# An antibody Fv against a SnoaL-like protein from Cyclobacterium

An aspartate at the end of a helix, just ahead of a short loop, was the landmark of this site on the target, a SnoaL-like domain-containing protein from Cyclobacterium. The structures and outcomes described here were all computed, with each effect judged from a predicted interface and none measured.

Target sequence: MKKLFTTAILALSILMIYCNDSVKPKNTANEVLDLFVSSVNDKNLDSLNAVFSSKAKIYEQGSVDDSWEHYRDGHLGKEIEEMQEMTFSVEVAESLVNKEMALLQGNYLIKGEMQGQQINSAGLVTLSMQVEEDMRKIVHLQFSRGCK

Starting Fv: VH: DVQLQESGPSLVKPSQTLSLTCSVTGDSISNGSWSWIRKFPGNRLEYMGFVTAGGLALYNPSLKSRISITRDTSKNQYYLDLNSVTTEDTATYYCANGNLEYWGQGTLVTVSA VL: DIVLTQSPATLSVTPGNSVSLSCRASQSVGKSLHWYQQKSHESPRLLIKYATKSLSGIPSRFSGSGSGTDFTLSINSVETEDFGMYFCQQGNGNPTTFGGGTKLEIK

Structure prediction before any mutation:
């Protein structure tokens, strides 16, 4: 009795482990972050489509965009098109990464000019990623602006 | 304005490594991504790959075993190395920024014995 | 890879007439399709990004339309400076790919 139940549980566990191990993402969390930062600096919405889950939620200063398309076509797309001399960077302070999930926490800095006004925004950023099909994608992005 | 200029040899022998330099002015290559594209005889364009602001290189899968894209931020330059070339690698090679808005003038590289 | 098929391969036109250049994708690229002009011995020049958005300094006679798989570059009242090659490029798939081009030549 005991050996039969133990063998069946082990076989199911081995099958589940094998299935998880055979589905590895083609990209790493650092590759997603690098592509995110580079794409913003390039003003390249095409590469950002590949970085974000379509169901991504973006939180900024108490506002929420419930999808990547809403964020892209609204706030982000407008600011990228209008900002001149833009530079954007992220410095990761902490990360937690496994095969299925990633959480990156750190600081952002964005500088530029928009409609004659200097922009110098800095603060905290959190990115959460999940694997969709065989690619890690951002599912949650949050900015918190500092004073200045 | 951003300006890009390719430099390197115009003639490379088969089996050698094709090495090109792109010099960038008007922006720091630490900002955004930087690409290599080639145009074959007969007007076929092929995207070869790019390097990110963080230094990560991503390549067209058809070239992945032979291609390397690197950079030197102190010189504001990035580079293409294509190993084991054949006459089929004869093309005009362009450097460009990540959204392909700014292109270099292009440099013709002929691979011939 | 996403294949972009441009037609016609060559288009002969008398200046002052209007033309349409076609680009068809093997699968949907949404609005992630861009148009370039390349004249002899020059680098490609981006004309239209994201199917419909003209770059600054592009003459208003150039316009783009379409989404998904079927895209059109229109040139109203072609001028002699417009002849050359025209390429479409998709940014939705990996790798990025280009169409085979349409040669616009003066009749």
């Amino acid at each position: 009795m005991k050996k039969l139940f133990t063998t069946a549980i082990l076989a199911l566990s081995i099958l589940m482990i094998y299935c998880n191990d055979s589905v590895k993402p083609k990209n790493t969390a650092n590759e997603v972050l690098d592509l995110f930062v580079s794409s913003v600096n390039d003003k390249n919405l095409d590469s950002l489509n590949a970085v974000f889950s379509s169901k991504a939620k973006i939180y900024e200063q108490g506002s929420v965009d419930d999808s990547w398309e809403h964020y892209r076509d609204g706030h982000l797309g407008k600011e990228i098109e209008e900002m001149q001399e833009m530079t954007f960077s992220v410095e990761v302070a902490e990360s937690l990464v496994n095969k299925e999930m990633a959480l990156l926490q750190g600081n952002y800095l964005i500088k530029g000019e928009m409609q004659g006004q200097q922009i110098n925004s800095a603060g905290l950023v959190t990115l959460s990623m999940q694997v969709e099909e065989d690619m890690r994608k951002i599912v949650h992005l949050q900015f918190s602006r500092g004073c200045k | 304005d951003v300006q890009l200029q390719e430099s390197g040899p115009s003639l490379v022998k088969p089996s050698q490594t094709l090495s090109l330099t792109c010099s960038v002015t008007g922006d720091s290559i630490s900002n955004g991504s930087w690409s290599w594209i080639r145009k074959f005889p007969g007007n076929r364009l092929e995207y070869m790959g790019f390097v990110t602001a963080g230094g990560l290189a991503l390549y067209n899968p058809s070239l992945k075993s032979r291609i390397s894209i690197t950079r030197d931020t102190s010189k504001n330059q990035y580079y293409l190395d294509l190993n084991s070339v054949t006459t089929e690698d004869t093309a005009t090679y362009y450097c460009a920024n990540g959204n392909l808005e700014y292109w270099g003038q292009g440099t013709l590289v002929t691979v011939s014995a | 890879d996403i294949v972009l098929t441009q037609s016609p391969a060559t288009l002969s036109v008398t200046p002052g007439n209007s033309v349409s250049l076609s680009c068809r994708a093997s699968q949907s690229v949404g609005k992630s399709l861009h148009w370039y002009q390349q004249k002899s011995h020059e680098s490609p020049r981006l004309l239209i990004k994201y199917a419909t958005k003209s770059l600054s300094g592009i003459p208003s006679r150039f316009s783009g339309s379409g989404s998904g798989t079927d895209f059109t570059l229109s040139i109203n009242s072609v001028e002699t400076e417009d002849f050359g090659m025209y390429f479409c490029q998709q940014g939705n798939g990996n790798p990025t790919t280009f169409g085979g081009g349409t040669k616009l030549e003066i009749k």

Heavy- and light-chain residues carry the prefixes H: and L:, target residues carry none, and numbering runs sequentially along each chain. A script chose the mutations and applied them to the parent, the best design at the time.

In the starting model, that aspartate, D42, formed hydrogen bonds with H:S33 and H:N99. CDR-H2 lay along the same helix at E31, L35 and S38, while CDR-H3 reached the loop at N44. The light chain met the next helix at L45 and D46, and framework residue L:K49 formed a salt bridge with E81.

## Round 1: L:G91L

L:G91L left predicted binding about the same. The glycine in CDR-L3 had only grazed D46, whereas the leucine rested against Q115, outside the original site, with the Fv in a different pose. The added bulk may have been hard to fit in the original arrangement, and the alternative offered no advantage. The parent was kept.

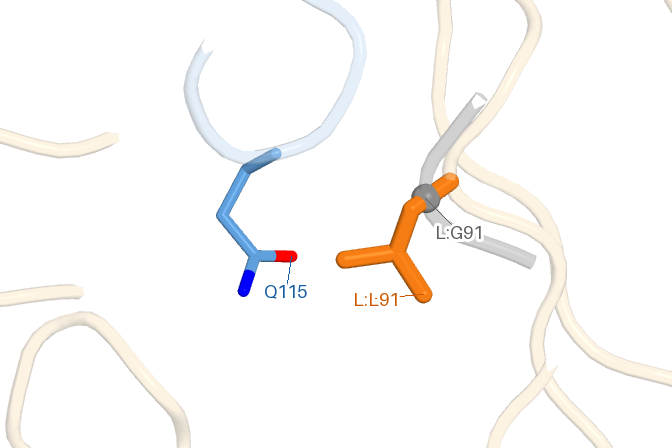
L:G91L near Q115, with the old binder laid onto the new pose, the old side chain in gray, the new one in orange and the target residue in blue. Dashes in these pictures mark polar contacts in a single prediction; the text goes by what most predictions agree on, which may be fewer bonds.

## Round 2: H:A53F

H:A53F made a far poorer predicted binder. The alanine in CDR-H2 had formed a backbone hydrogen bond to S38, and with phenylalanine the Fv could not be placed reliably on the target. A backbone bond requires a close approach, so there was probably too little room for an aromatic ring against the helix. The mutation was dropped.

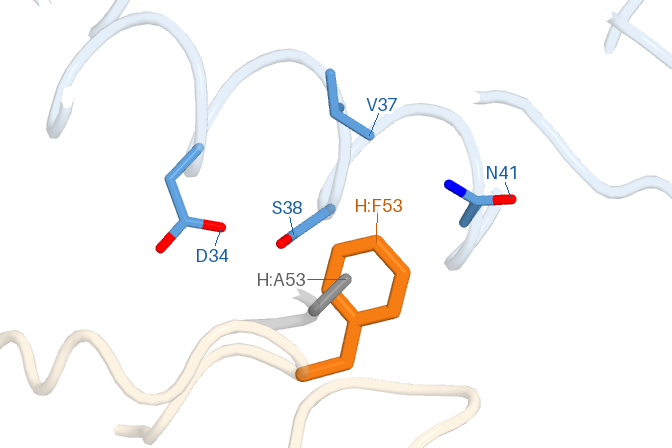
H:A53F with target residues D34, V37, S38 and N41.

## Round 3: H:G54D

With H:G54D, predicted binding was much weaker. This CDR-H2 glycine had lightly brushed D34 and S38, and the variant gave no trustworthy complex. Aspartate would have brought a negative charge near D34, and it may also have strained a turn that relied on glycine's flexibility. The parent stayed.

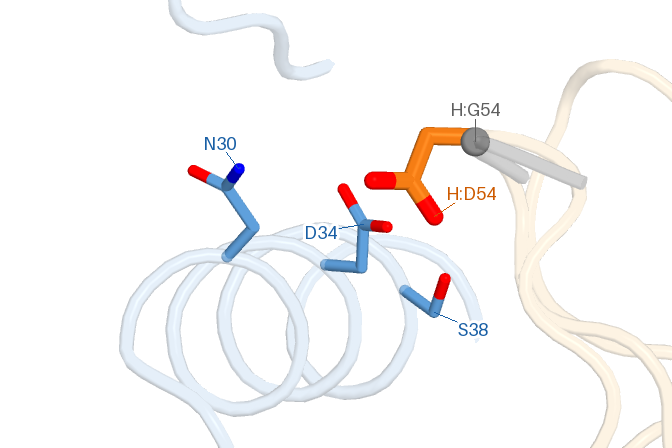
H:G54D, laid onto the earlier design's pose, with N30, D34 and S38.

## Round 4: L:H34D + L:Y50P

The L:H34D + L:Y50P variant was predicted to bind far more weakly. In the parent, L:H34 of CDR-L1 hydrogen-bonded to D46, while L:Y50 of CDR-L2 leaned on L45 and hydrogen-bonded to its backbone. No dependable pose emerged once both were replaced.

Either mutation could have been responsible. Aspartate would have faced another carboxylate in D46, and proline lacked both the ring surface and the hydroxyl of tyrosine. Neither was carried forward.

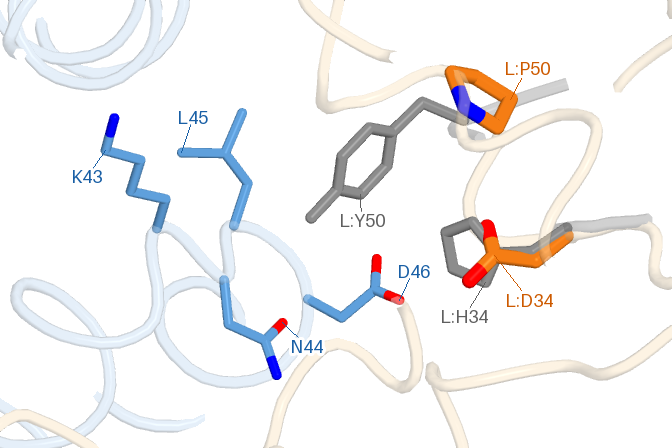
L:H34D + L:Y50P, laid onto the earlier design's pose, with K43, N44, L45 and D46.

## Round 5: L:N92S

L:N92S gave a better predicted binder. Neither the asparagine nor the serine at this CDR-L3 position touched the target consistently, so the contacts did not explain the gain. An indirect effect of the smaller side chain on the loop was one possibility. This variant became the parent.

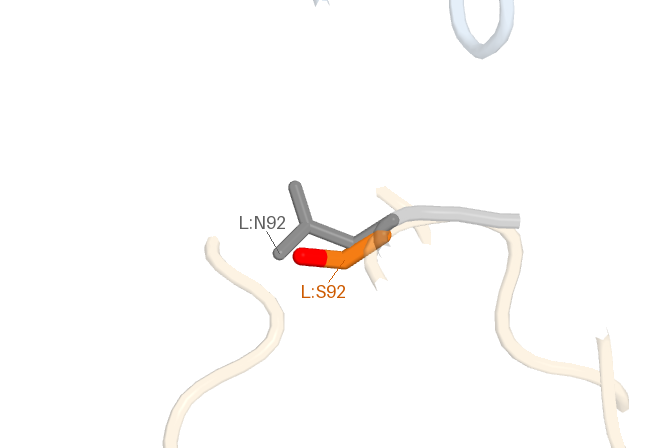
L:N92S, with no target residue close enough to be drawn.

## Round 6: H:S33P

Predicted binding fell sharply with H:S33P. The serine in CDR-H1 had engaged D42 through both its backbone and its side chain, and the proline variant had no reliable placement. Proline has neither a backbone NH nor a hydroxyl to offer a carboxylate, so the loss of these bonds was the likely cause, perhaps compounded by a distorted backbone. The serine was retained.

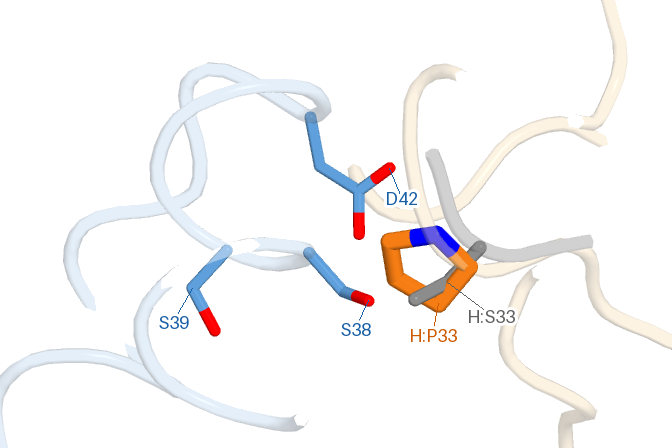
H:S33P, laid onto the earlier design's pose, with S38, S39 and D42.

## Round 7: H:G98A

The H:G98A variant was predicted to bind more tightly. The glycine in CDR-H3 had made a backbone hydrogen bond to N44, whereas the alanine sat against D42. Elsewhere, L:S32 gained a hydrogen bond to N49, and H:G54 lost a backbone hydrogen bond that it had made to D34 in the parent.

Changes on both chains suggested that the Fv had settled a little differently, so the benefit may not have come from the methyl contact alone. The variant became the new parent.

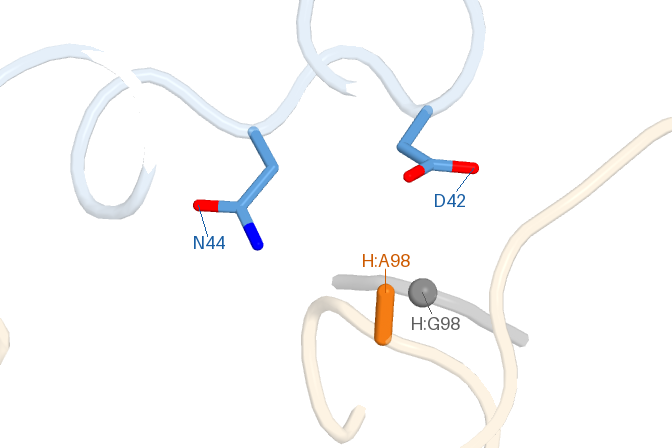
H:G98A with D42 and N44.

## Round 8: H:N31I + H:A98G

Predicted binding was stronger with H:N31I + H:A98G. The asparagine in CDR-H1 had had no lasting contact, but the isoleucine nestled against N41. The restored H:G98 gave up the contact with D42 and recovered its backbone bond to N44. Backbone hydrogen bonds also returned from H:A53 to S38 and from H:G54 to D34, while the contact of H:L58 with L35 and the bond from L:S32 to N49 disappeared.

This variant differed from the round 5 design only by H:N31I, so its advantage over that design belonged to the isoleucine. The branched side chain probably helped by covering more of the helix, even though N41 is polar. Isoleucine was never tried together with H:A98. Both mutations were carried forward.

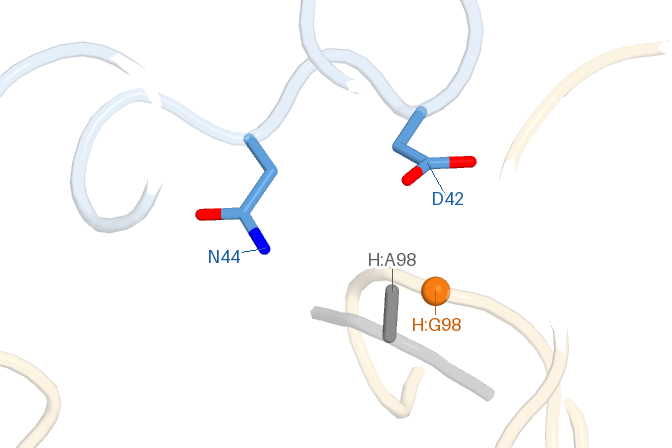
H:A98G with D42 and N44.

## Round 9: L:G93L + L:P95R

L:G93L + L:P95R produced a better predicted binder. In CDR-L3, L:G93 had made no regular contact, whereas the leucine fitted against L35, S47 and A50, spanning both helices. Neighboring L:S92 also came to rest on D46. Position L:95 had no persistent contact as either proline or arginine.

Leucine suited the largely nonpolar patch around L35 and A50, making it the more obvious explanation. However, replacing proline could have reshaped the loop, and the two mutations were never separated. The pair entered the parent.

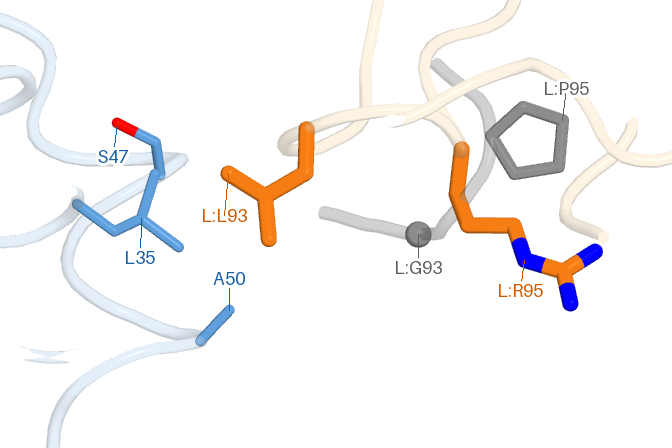
L:G93L + L:P95R, with the old binder laid onto the new pose, near L35, S47 and A50.

## Round 10: L:S92G

L:S92G made no appreciable difference to predicted binding. The serine's contact with D46 vanished, and glycine formed nothing lasting in its place, which suggested that the contact contributed little. Together with round 5, this hinted that being small mattered more here than having a hydroxyl. The parent kept its serine.

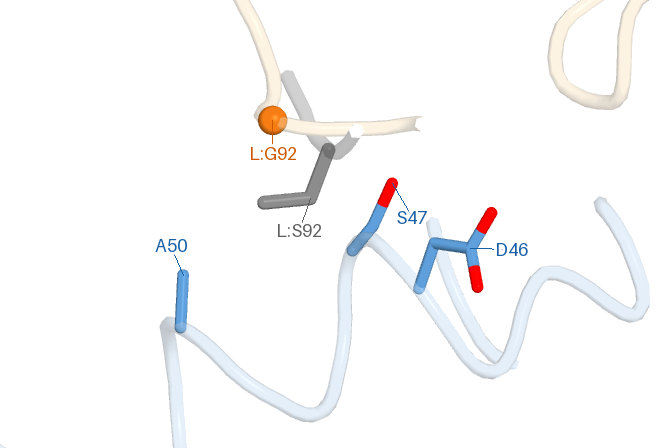
L:S92G with D46, S47 and A50.

## Round 11: H:S33K

H:S33K was a much poorer predicted binder. Both hydrogen bonds from the serine to D42 were lost, and the lysine merely skimmed L35 without forming a salt bridge to the aspartate. The backbone bond from H:G54 to D34 went as well.

Opposite charge was evidently not enough. Taken with the proline result, this suggested that D42 needed a short hydrogen-bond donor held close to it. The mutation was discarded.

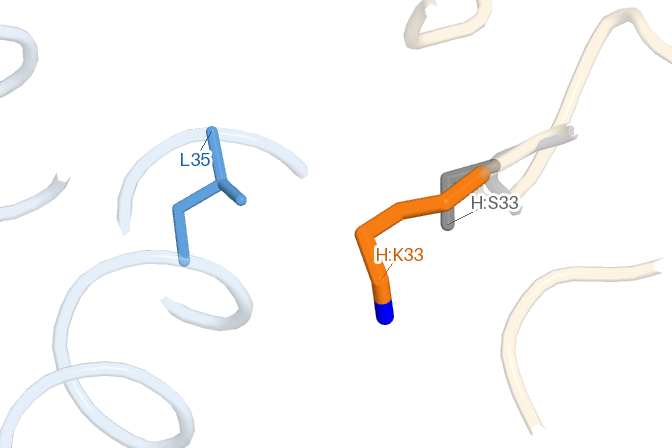
H:S33K near L35, with the old binder laid onto the new pose.

## Round 12: L:G91F

With L:G91F, the Fv was predicted to bind more weakly. Where glycine had scarcely reached D46, the ring pressed against N44 and D46, and L:S92 lost its contact with D46. That loss alone was an unlikely cause, given round 10.

More plausibly, the ring crowded polar groups that it could not hydrogen-bond with. Leucine here had accompanied a change of pose in an earlier parent, so neither bulky residue had brought a benefit. Glycine remained.

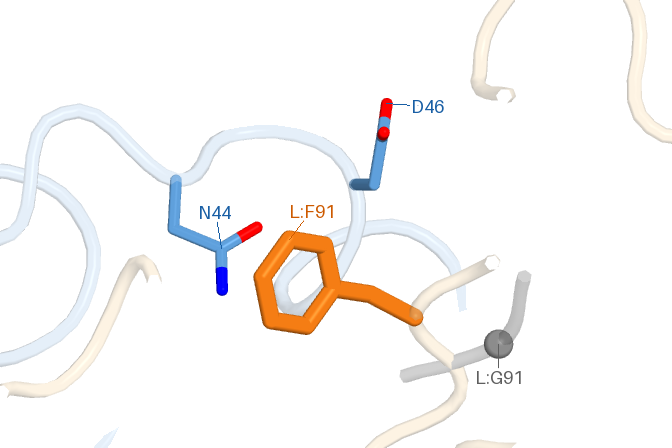
L:G91F with N44 and D46.

## Round 13: H:E101K + L:T52S

Predicted binding was essentially unchanged by H:E101K + L:T52S. Neither position, in CDR-H3 and CDR-L2 respectively, held a contact with the target before or after. Although the site was acidic, this pair showed no benefit from a charge reversal outside the contact surface. Neither mutation was adopted.

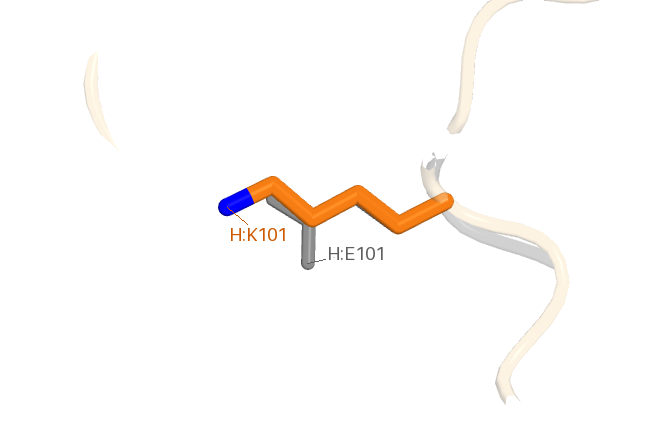
H:E101K, with no target residue close enough to be drawn.

## Round 14: H:G55T

The H:G55T variant was predicted to bind about as tightly as the parent. Glycine and threonine both made only glancing contact with D34. This part of CDR-H2 apparently had room for a small side chain but gained nothing from it, and the parent stood.

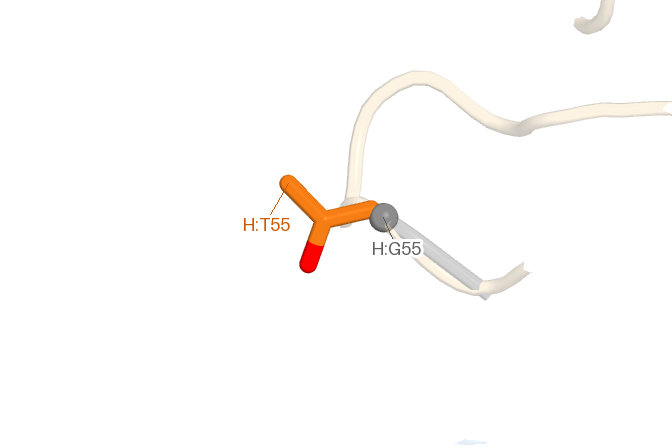
H:G55T, with no target residue close enough to be drawn.

## The resulting design

The best design came from round 9 and differed from the start by H:N31I + L:N92S + L:G93L + L:P95R. It was a far better predicted binder than the starting Fv, and its interface was modelled with confidence.

Final Fv: VH: DVQLQESGPSLVKPSQTLSLTCSVTGDSISIGSWSWIRKFPGNRLEYMGFVTAGGLALYNPSLKSRISITRDTSKNQYYLDLNSVTTEDTATYYCANGNLEYWGQGTLVTVSA VL: DIVLTQSPATLSVTPGNSVSLSCRASQSVGKSLHWYQQKSHESPRLLIKYATKSLSGIPSRFSGSGSGTDFTLSINSVETEDFGMYFCQQGSLNRTTFGGGTKLEIK

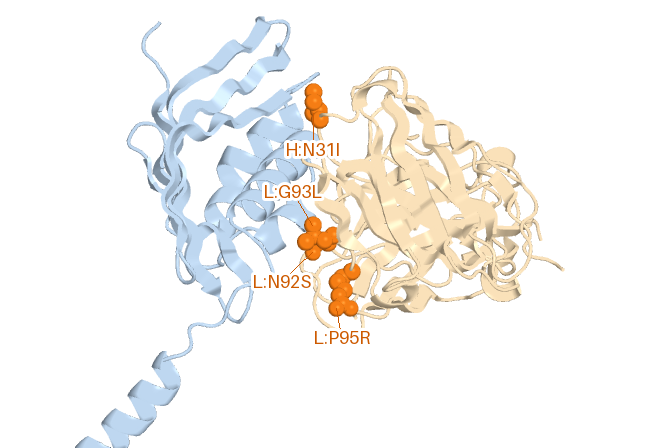
The whole final complex, with the target in pale blue, the binder in pale orange and the side chains that differ from the start as orange spheres.

## What the target wanted from a binder

The predictions favored a close-fitting polar core. D42 was held by the short donor H:S33 and, at its backbone, by H:N99, while H:G98 bonded to N44. D46 took hydrogen bonds from L:S32 and L:H34, and the aromatic L:Y50 covered L45. The L:K49 salt bridge to E81 was present in both the starting and final models but was never tested.

Around that core, the predictions favored branched hydrophobic side chains: H:I31 against N41 and, with less certain credit, L:L93 against L35, S47 and A50. H:F50 and H:L56 also covered L35, and H:T52 met D34 and S38. Small residues suited H:53, H:54, H:98, L:91 and L:92.

The predictions argued against proline or lysine at H:33, phenylalanine at H:53 or L:91, and aspartate at H:54 near D34. They also disfavored replacing L:H34 and L:Y50 together with aspartate and proline. Added bulk appeared useful where it reached uncovered helix surface, and unhelpful where the binder already lay close to the target's polar groups.